A leucine sits at the very end of the target chain, and the starting nanobody meets it with two phenylalanines. The target is a sequence annotated as 3-hydroxyacyl-CoA dehydrogenase from an Actinomycetota bacterium. None of these binders has been made or assayed: structures and binding effects alike are predictions.

Target: MQRDIFQEDFEDFENLPDATEQLKFIAPAVVEVLAGVRTVEQLSPMLSENIYLKLRDRAARAAKSRADSGSRIERPNLVVRNLHQESNKPGVIQSVVLLSSSIRTRAVAIRLESRNRRWLATAVSIL

Starting nanobody: QVQLVESGGGLVQAGDSLRLSCAASGRTSSVSLFAWFRQAPGKEREFVAAIFRSSTGTYYADSVRGRFTISKDNAKNTVNLRMNSLKSEDTAIYYCAALNFYRIGGGDVEFAYFYWGQGTQVTVSS

Predicted starting complex, target first:
């Protein structure tokens, strides 16, 4: 239970959030950002800088496209139906999260990498 | 760097079975996931099924679960979709897709890449 005073903190991963819970949050949240009902800043602690910038830019383009076409912002009611994750090396998780709405099933592919005792999404692809 | 060619589409009657095949070529060893998508006229493209290359994990949209089976042959770089108990609602162009999670290395921001086939038409008449 208590750590030995001679033990270094070898286990960066010991205090990591549950990757499954983080994937269940990130996947619908990314779809919501693109739909215009969530800000990308709400996800920024969980995204690498590169993914944050890309998502921000995509969200801006989606918002412009909706404005240009006169489309309303639609609030997706997304439910996580299933999730697959696998790890081919320590600190890396590759996953697919299945999301249902009343209209269709969507999939979000996410790569997580550990950094500073956190999981960061370093790849996100909405299917 | 990955090319995908679908085959096996056609016209069938409701209740029939059909088997789609997707042949992958090129740098297929870098693919993490194969998937099938479909797009009906006037609708957005939707997910159908996925299979990881390195494991036996499979995933299905709710609308096809229990009727469709995705499978792979890593030695031949093919992915198959067996579709049973077909319904008119299954009418669509079916696309094979391949995803490479690992293509993003060393600060590259271009992500997981999806490679797409040209699609194969499946038409289910009542």
């Amino acid at each position: 239970m208590q750590r030995d005073i001679f033990q270094e903190d070898f286990e960066d991963f010991e205090n990591l959030p549950d990757a499954t819970e983080q994937l269940k949050f990130i996947a619908p949240a990314v779809v919501e950002v693109l739909a215009g009902v969530r800000t990308v800043e709400q996800l920024s602690p969980m995204l690498s800088e590169n993914i944050y910038l890309k998502l921000r830019d995509r969200a801006a383009r989606a918002a412009k496209s909706r404005a240009d076409s006169g489309s309303r912002i639609e609030r997706p009611n997304l439910v996580v139906r299933n999730l697959h994750q696998e790890s081919n090396k320590p600190g890396v998780i590759q996953s697919v999260v299945l999301l249902s709405s009343s209209i269709r099933t969507r999939a979000v592919a996410i790569r997580l990498e550990s950094r500073n005792r956190r999981w960061l999404a370093t790849a996100v692809s909405i299917l | 760097q990955v090319q995908l060619v679908e085959s096996g589409g056609g016209l069938v009657q409701a209740g029939d079975s059909l088997r789609l095949s997707c042949a992958a070529s090129g740098r297929t060893s870098s693919v993490s996931l194969f998937a099938w998508f479909r797009q009906a006229p006037g609708k957005e493209r939707e997910f159908v099924a996925a299979i990881f290359r390195s494991s036996t994990g499979t995933y299905y949209a709710d609308s096809v679960r229990g009727r469709f089976t995705i499978s792979k042959d890593n030695a031949k770089n093919t992915v198959n979709l067996r579709m049973n108990s077909l319904k008119s609602e299954d009418t669509a162009i079916y696309y094979c897709a391949a995803l490479n999670f690992y293509r993003i290395g060393g600060g590259d921001v271009e992500f997981a890449y999806f490679y797409w086939g040209q699609g194969t038409q499946v038409t289910v008449s009542s």

Numbering is sequential along each chain, with no antibody scheme. That leucine, target L127, borders a site made mostly of strands. Each candidate applies one or two swaps to the incumbent, the best design so far.

## Candidate 1: S54R+I104N

As I read the prediction, S54R+I104N is a non-event for binding. In CDR2, serine's hydrogen bond to target E86 gives way to arginine resting against target N88, so that bond looks replaceable. Binder position 104, in CDR3, makes no lasting contact either way. The starting design stays.

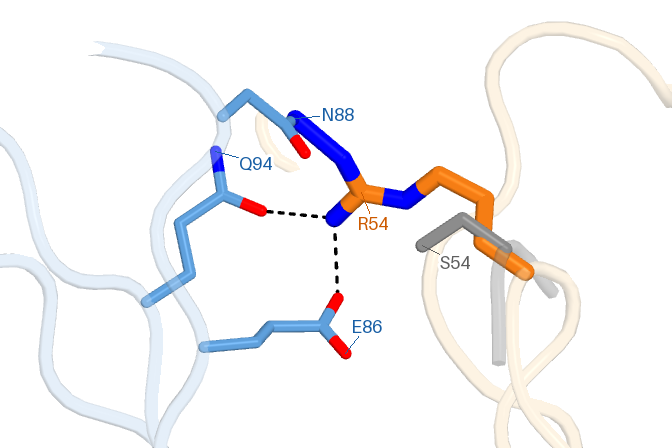
S54R near target E86, N88 and Q94, with the old side chain gray, the new one orange and target residues blue. The close-ups each come from a single predicted structure, whose polar contacts are dashed; the description keeps to bonds found in a majority of the models.

## Candidate 2: G107L

The G107L substitution is predicted to be roughly neutral for affinity. This CDR3 glycine has no stable partner, and although the binder shifts, leucine only grazes target K54. The added hydrocarbon probably buries too little surface to matter.

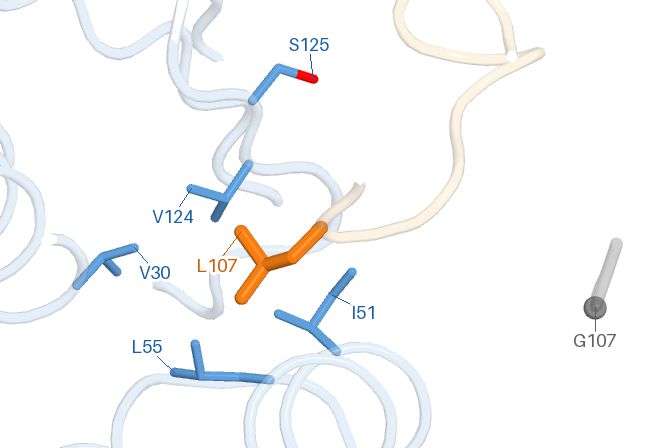
G107L with target V30, I51, L55, V124 and S125, the old binder overlaid on the new pose.

## Candidate 3: E110W

The E110W variant is predicted to bind far better. In CDR3, glutamate's salt bridge to target K54 goes, while tryptophan lies against target R111 and hydrogen-bonds to E113. A broad indole suits arginine's flat, charged end, which may explain the gain. Binder L99 and W116 also pick up target A109 and L127, respectively, and binder F47 forms a backbone hydrogen bond with target T105. This becomes the incumbent.

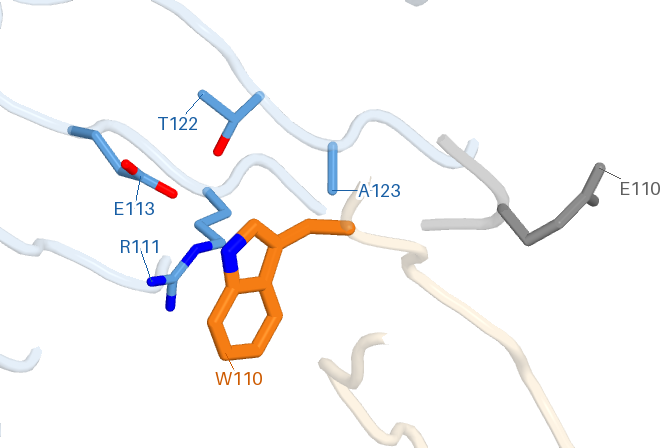
E110W with target R111, E113, T122 and A123, the old binder overlaid on the new pose.

## Candidate 4: W110E+F114A

Applied to the incumbent, W110E+F114A disfavors predicted binding. These CDR3 positions let go of target R111, E113 and L127, the pose moves, and binder W116 leaves L127 too. Two aromatic rings disappear together, so neither takes the blame alone.

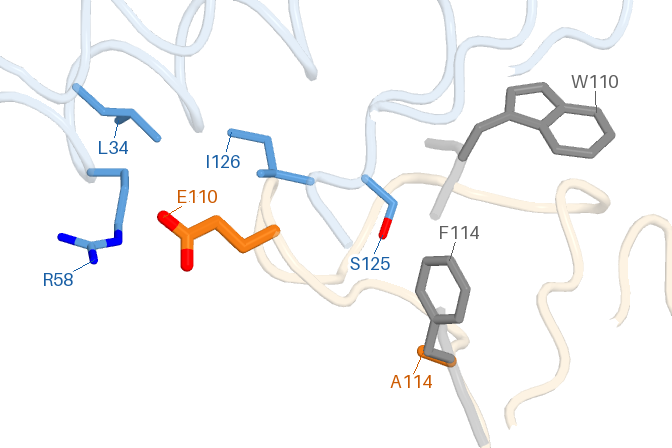
W110E+F114A with target L34, R58, S125 and I126, the old binder overlaid on the new pose.

## Candidate 5: F114D

Engineered into the incumbent, F114D greatly loosens modelled binding. Phenylalanine covers target L127, whereas aspartate finds no lasting contact. The binder repositions, its L99 reaching that leucine as its W116 withdraws. A small, charged side chain is probably a poor partner for this greasy spot.

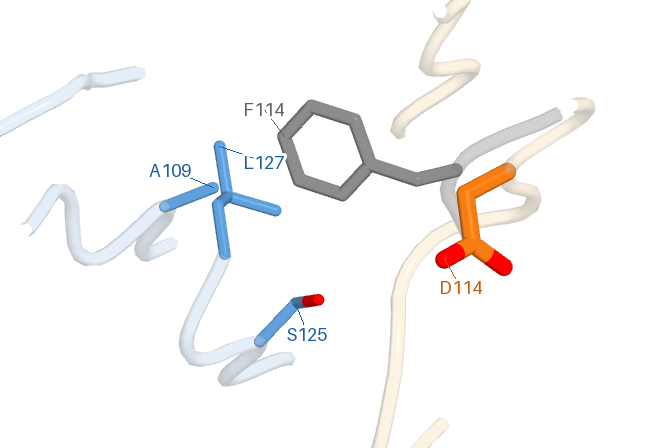
F114D beside target A109, S125 and L127.

## Candidate 6: F101I+F114L

Under F101I+F114L, computed affinity drops sharply. In the incumbent's CDR3, F101 spans target Q94, A109, I110 and R111, while F114 meets target L127. The variant cannot be placed reliably on the target, so there are no new contacts to explain the loss.

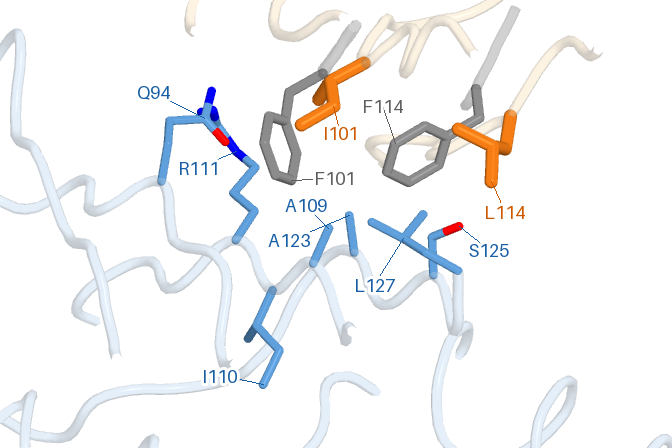
F101I+F114L with target residues including Q94, A109, R111 and L127.

## Candidate 7: F101M+F111P

The way I see it, F101M+F111P is a loss for predicted binding. Methionine keeps target Q94 and A109 and adds a backbone hydrogen bond to R111, but loses the ring's packing against I110 and R111. Binder position 111 only skims the target before and after. Proline may reshape CDR3, and the pose does move, but either swap could be responsible.

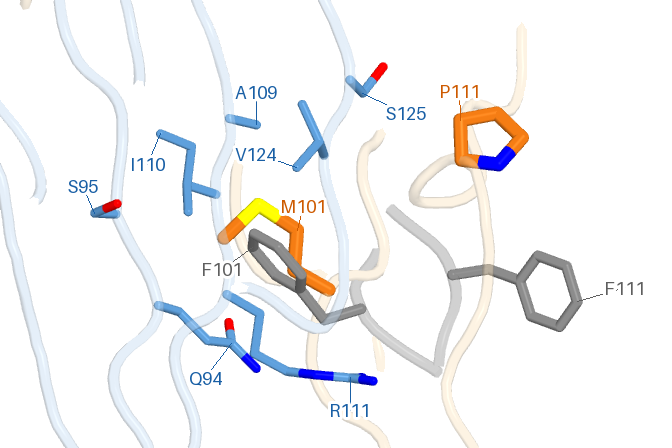
F101M+F111P with target residues including Q94, A109, R111, V124 and S125.

## Candidate 8: F52H+F114L

The F52H+F114L pair reduces expected affinity. Histidine in CDR2 keeps touching target H84 and hydrogen-bonds to it, but gives up target V96. The new leucine still reaches target L127, though binder W116 no longer does. The lost nonpolar contact may outweigh the added bond.

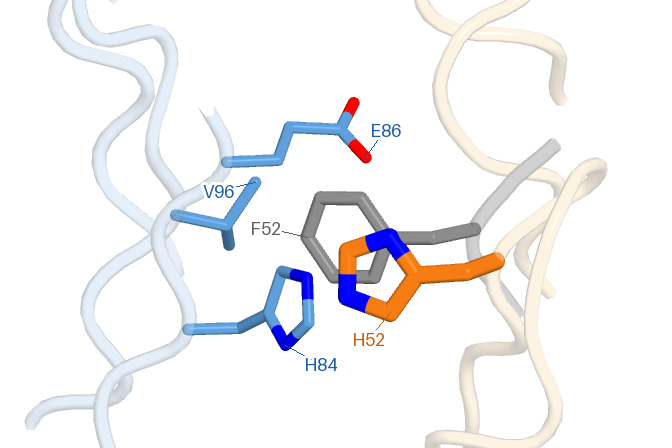
F52H beside target H84, E86 and V96.

## Candidate 9: F52P+Y59F

The F52P+Y59F variant binds far better in the prediction. Proline retains target H84 but not V96, and phenylalanine covers target N82, H84 and L98 just as tyrosine does. Binder A61 gains target T105, while W110 loses its hydrogen bond to target E113.

These contacts hardly explain so large a gain. Proline might stiffen CDR2, or removing the hydroxyl might make burial cheaper. Both swaps join the incumbent.

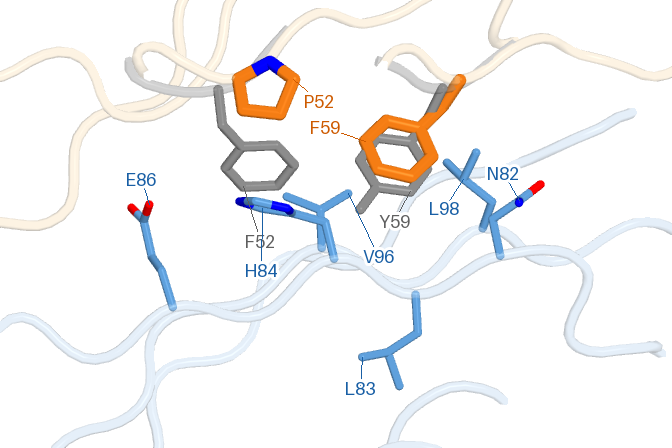
F52P+Y59F with target N82, L83, H84, E86, V96 and L98.

## Candidate 10: L99I

Applied to the new incumbent, L99I strongly disfavors computed binding. Leucine at the base of CDR3 sits against target A109, while isoleucine merely brushes A109 and V96. Fresh contacts in CDR1 and CDR2 do not compensate. The two side chains are isomers, so shape is the likely issue.

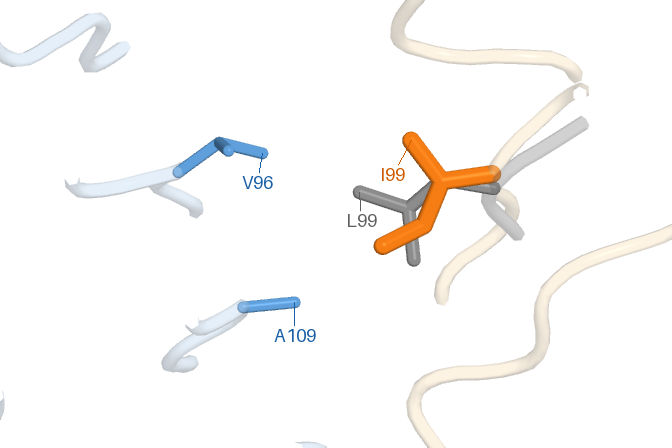
L99I beside target V96 and A109.

## Candidate 11: P52W+W110D

Built into the incumbent, P52W+W110D is expected to loosen binding considerably. The new CDR2 tryptophan spreads over target H84, E86, Q94 and S95 and hydrogen-bonds to E86. Aspartate, however, scarcely reaches target R111 despite the opposite charge. The pose shifts, and binder L33, F59 and W116 each lose a contact, so a local gain in coverage may come at a wider cost.

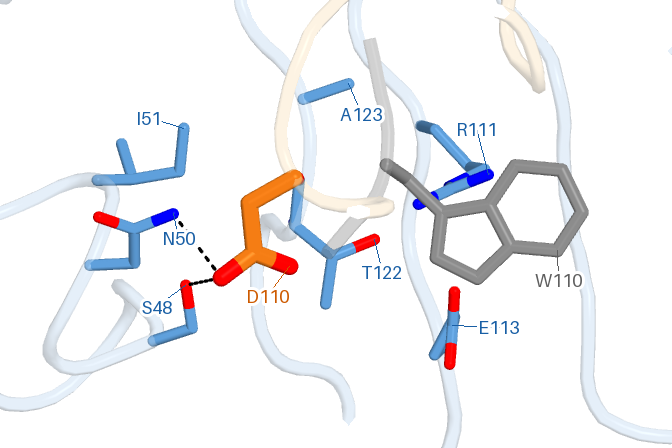
W110D with target residues including N50, R111, E113, T122 and A123.

## Candidate 12: L99Y

Under L99Y, predicted affinity falls steeply. Tyrosine keeps target A109 and adds V96, but binder W116 comes off target L127. The contacts do not fully explain the drop. As with isoleucine, a different shape may spoil the way the surrounding surfaces fit.

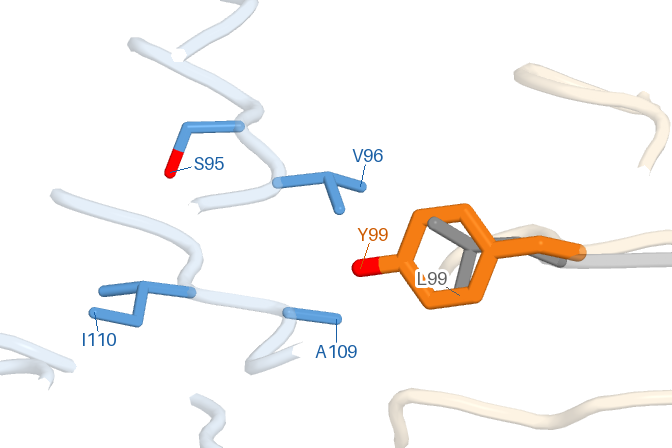
L99Y beside target S95, V96, A109 and I110.

## Candidate 13: L99V+F114I

I read L99V+F114I as a loss for modelled binding. Valine only grazes target A109, and isoleucine keeps target L127 without phenylalanine's reach to A109 and S125. Both swaps shrink side chains, plausibly leaving this patch underfilled, even though binder A112 gains a backbone hydrogen bond to target S125.

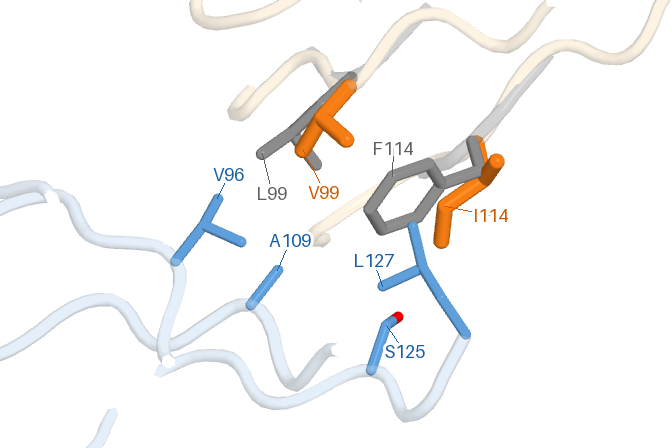
L99V+F114I with target V96, A109, S125 and L127.

## Candidate 14: L99I+F101Y

The L99I+F101Y pair greatly reduces computed affinity. Isoleucine again makes scant contact with target A109. Tyrosine holds target Q94 and R111 while trading I110 for A123. Since L99I alone carries a large predicted penalty, all we learn of F101Y is that it offers no rescue.

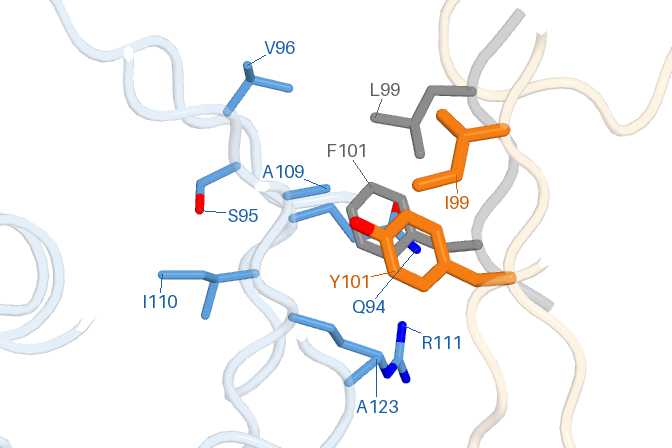
L99I+F101Y with target residues including Q94, A109, I110, R111 and A123.

## Candidate 15: F59Y+F114L

The F59Y+F114L variant is predicted to bind about as well as the incumbent, which stays. Tyrosine gains a hydrogen bond to target H84 and loses L98. Leucine keeps target L127 but not A109 or S125. Both swaps seem tolerable here, although opposing effects could be cancelling.

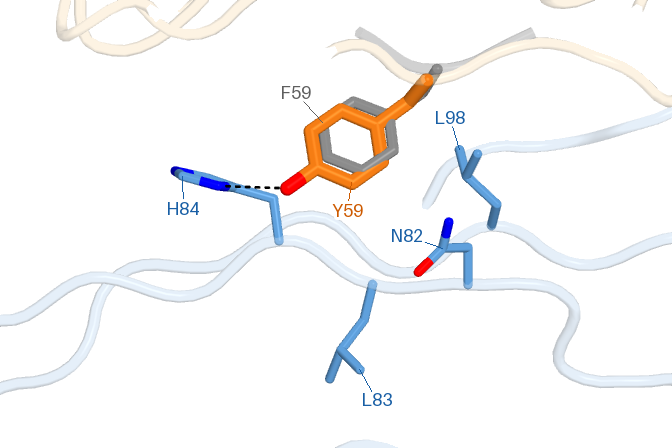
F59Y beside target N82, L83, H84 and L98.

## Candidate 16: F59L+V109N

Applied to the incumbent, F59L+V109N favors predicted binding. Leucine keeps target N82, H84 and L98 and adds L83 and V96, perhaps nestling where a flat ring cannot. In CDR3, asparagine turns valine's glancing contact with target N50 into a hydrogen bond. Binder W110 also gains target T122, and binder A112 makes a backbone hydrogen bond to target S125. Either swap could drive the gain, and both carry forward.

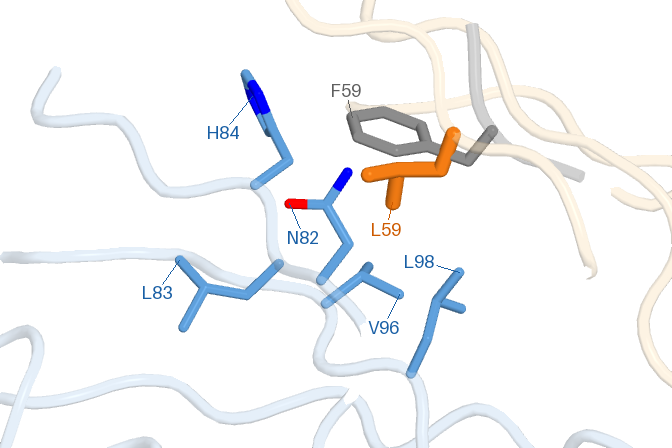
F59L beside target N82, L83, H84, V96 and L98.

## Candidate 17: S32G+F111I

Engineered into the incumbent, S32G+F111I roughly preserves modelled binding. In CDR1, glycine drops serine's faint contact with target E86 and Q94. In CDR3, phenylalanine skims target K54 and A123, and isoleucine only the latter. Both positions look peripheral, and the incumbent stays.

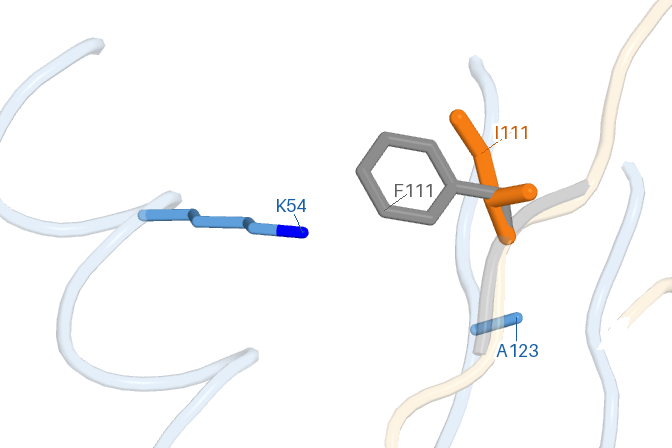
F111I beside target K54 and A123.

## Candidate 18: P52L+L59T

Under P52L+L59T, expected affinity moves far downward. Binder position 52 still touches target H84. Threonine hydrogen-bonds to target N82 but loses L83 and V96, and the framework's backbone hydrogen bonds to target R104 and T105 disappear. A more flexible CDR2, reduced hydrophobic contact or both could be at work.

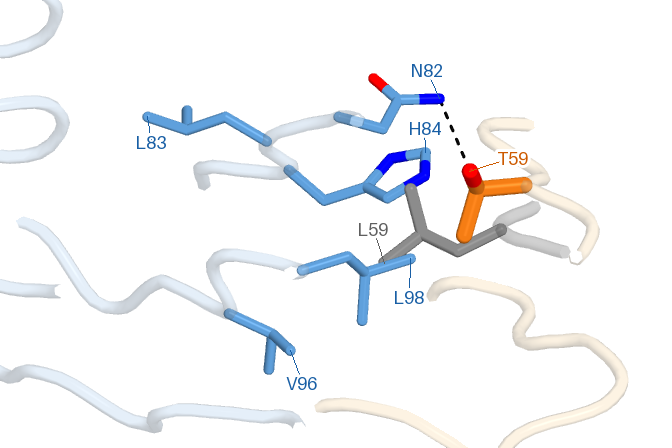
L59T beside target N82, L83, H84, V96 and L98.

## What this target wants

The best design is candidate 16, carrying F52P+Y59L+V109N+E110W relative to the start and predicted to bind far better than it.

Final nanobody: QVQLVESGGGLVQAGDSLRLSCAASGRTSSVSLFAWFRQAPGKEREFVAAIPRSSTGTLYADSVRGRFTISKDNAKNTVNLRMNSLKSEDTAIYYCAALNFYRIGGGDNWFAYFYWGQGTQVTVSS

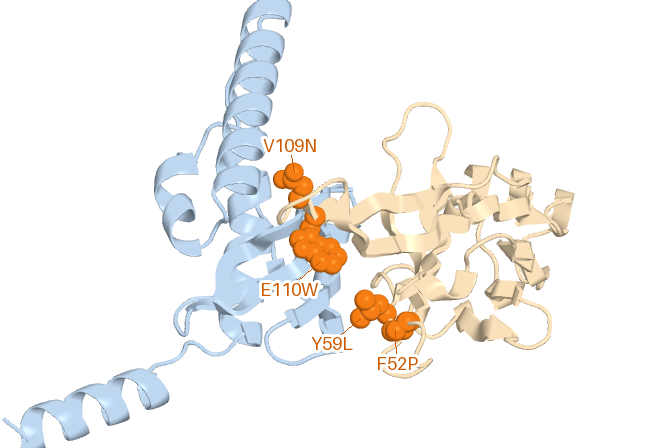
The final complex, with the target pale blue, the binder pale orange and side chains that differ from the start as orange spheres.

The predictions favor well-fitted hydrophobic side chains across the target's strands. The clearest cases are tryptophan at binder position 110, against target R111 and T122, and leucine at binder 99, against target A109. Binder 114 wants a nonpolar partner for target L127: phenylalanine serves, and leucine is tolerated in one pairing. Binder F101 looks worth keeping, though it never changes alone.

Paired swaps support proline at binder 52 beside target H84, leucine at binder 59 reaching target L83, V96 and L98, and asparagine at binder 109 bonding to target N50. The modelled framework contributes too, with F37 and W116 on target L127 and backbone hydrogen bonds to target R104 and T105. Binder D62 and D108 add salt bridges to target R81 and R115, respectively.

The predictions argue against acidic residues at binder 110 or 114, against isoleucine or tyrosine at binder 99, and against assuming that a new hydrogen bond will repay lost packing.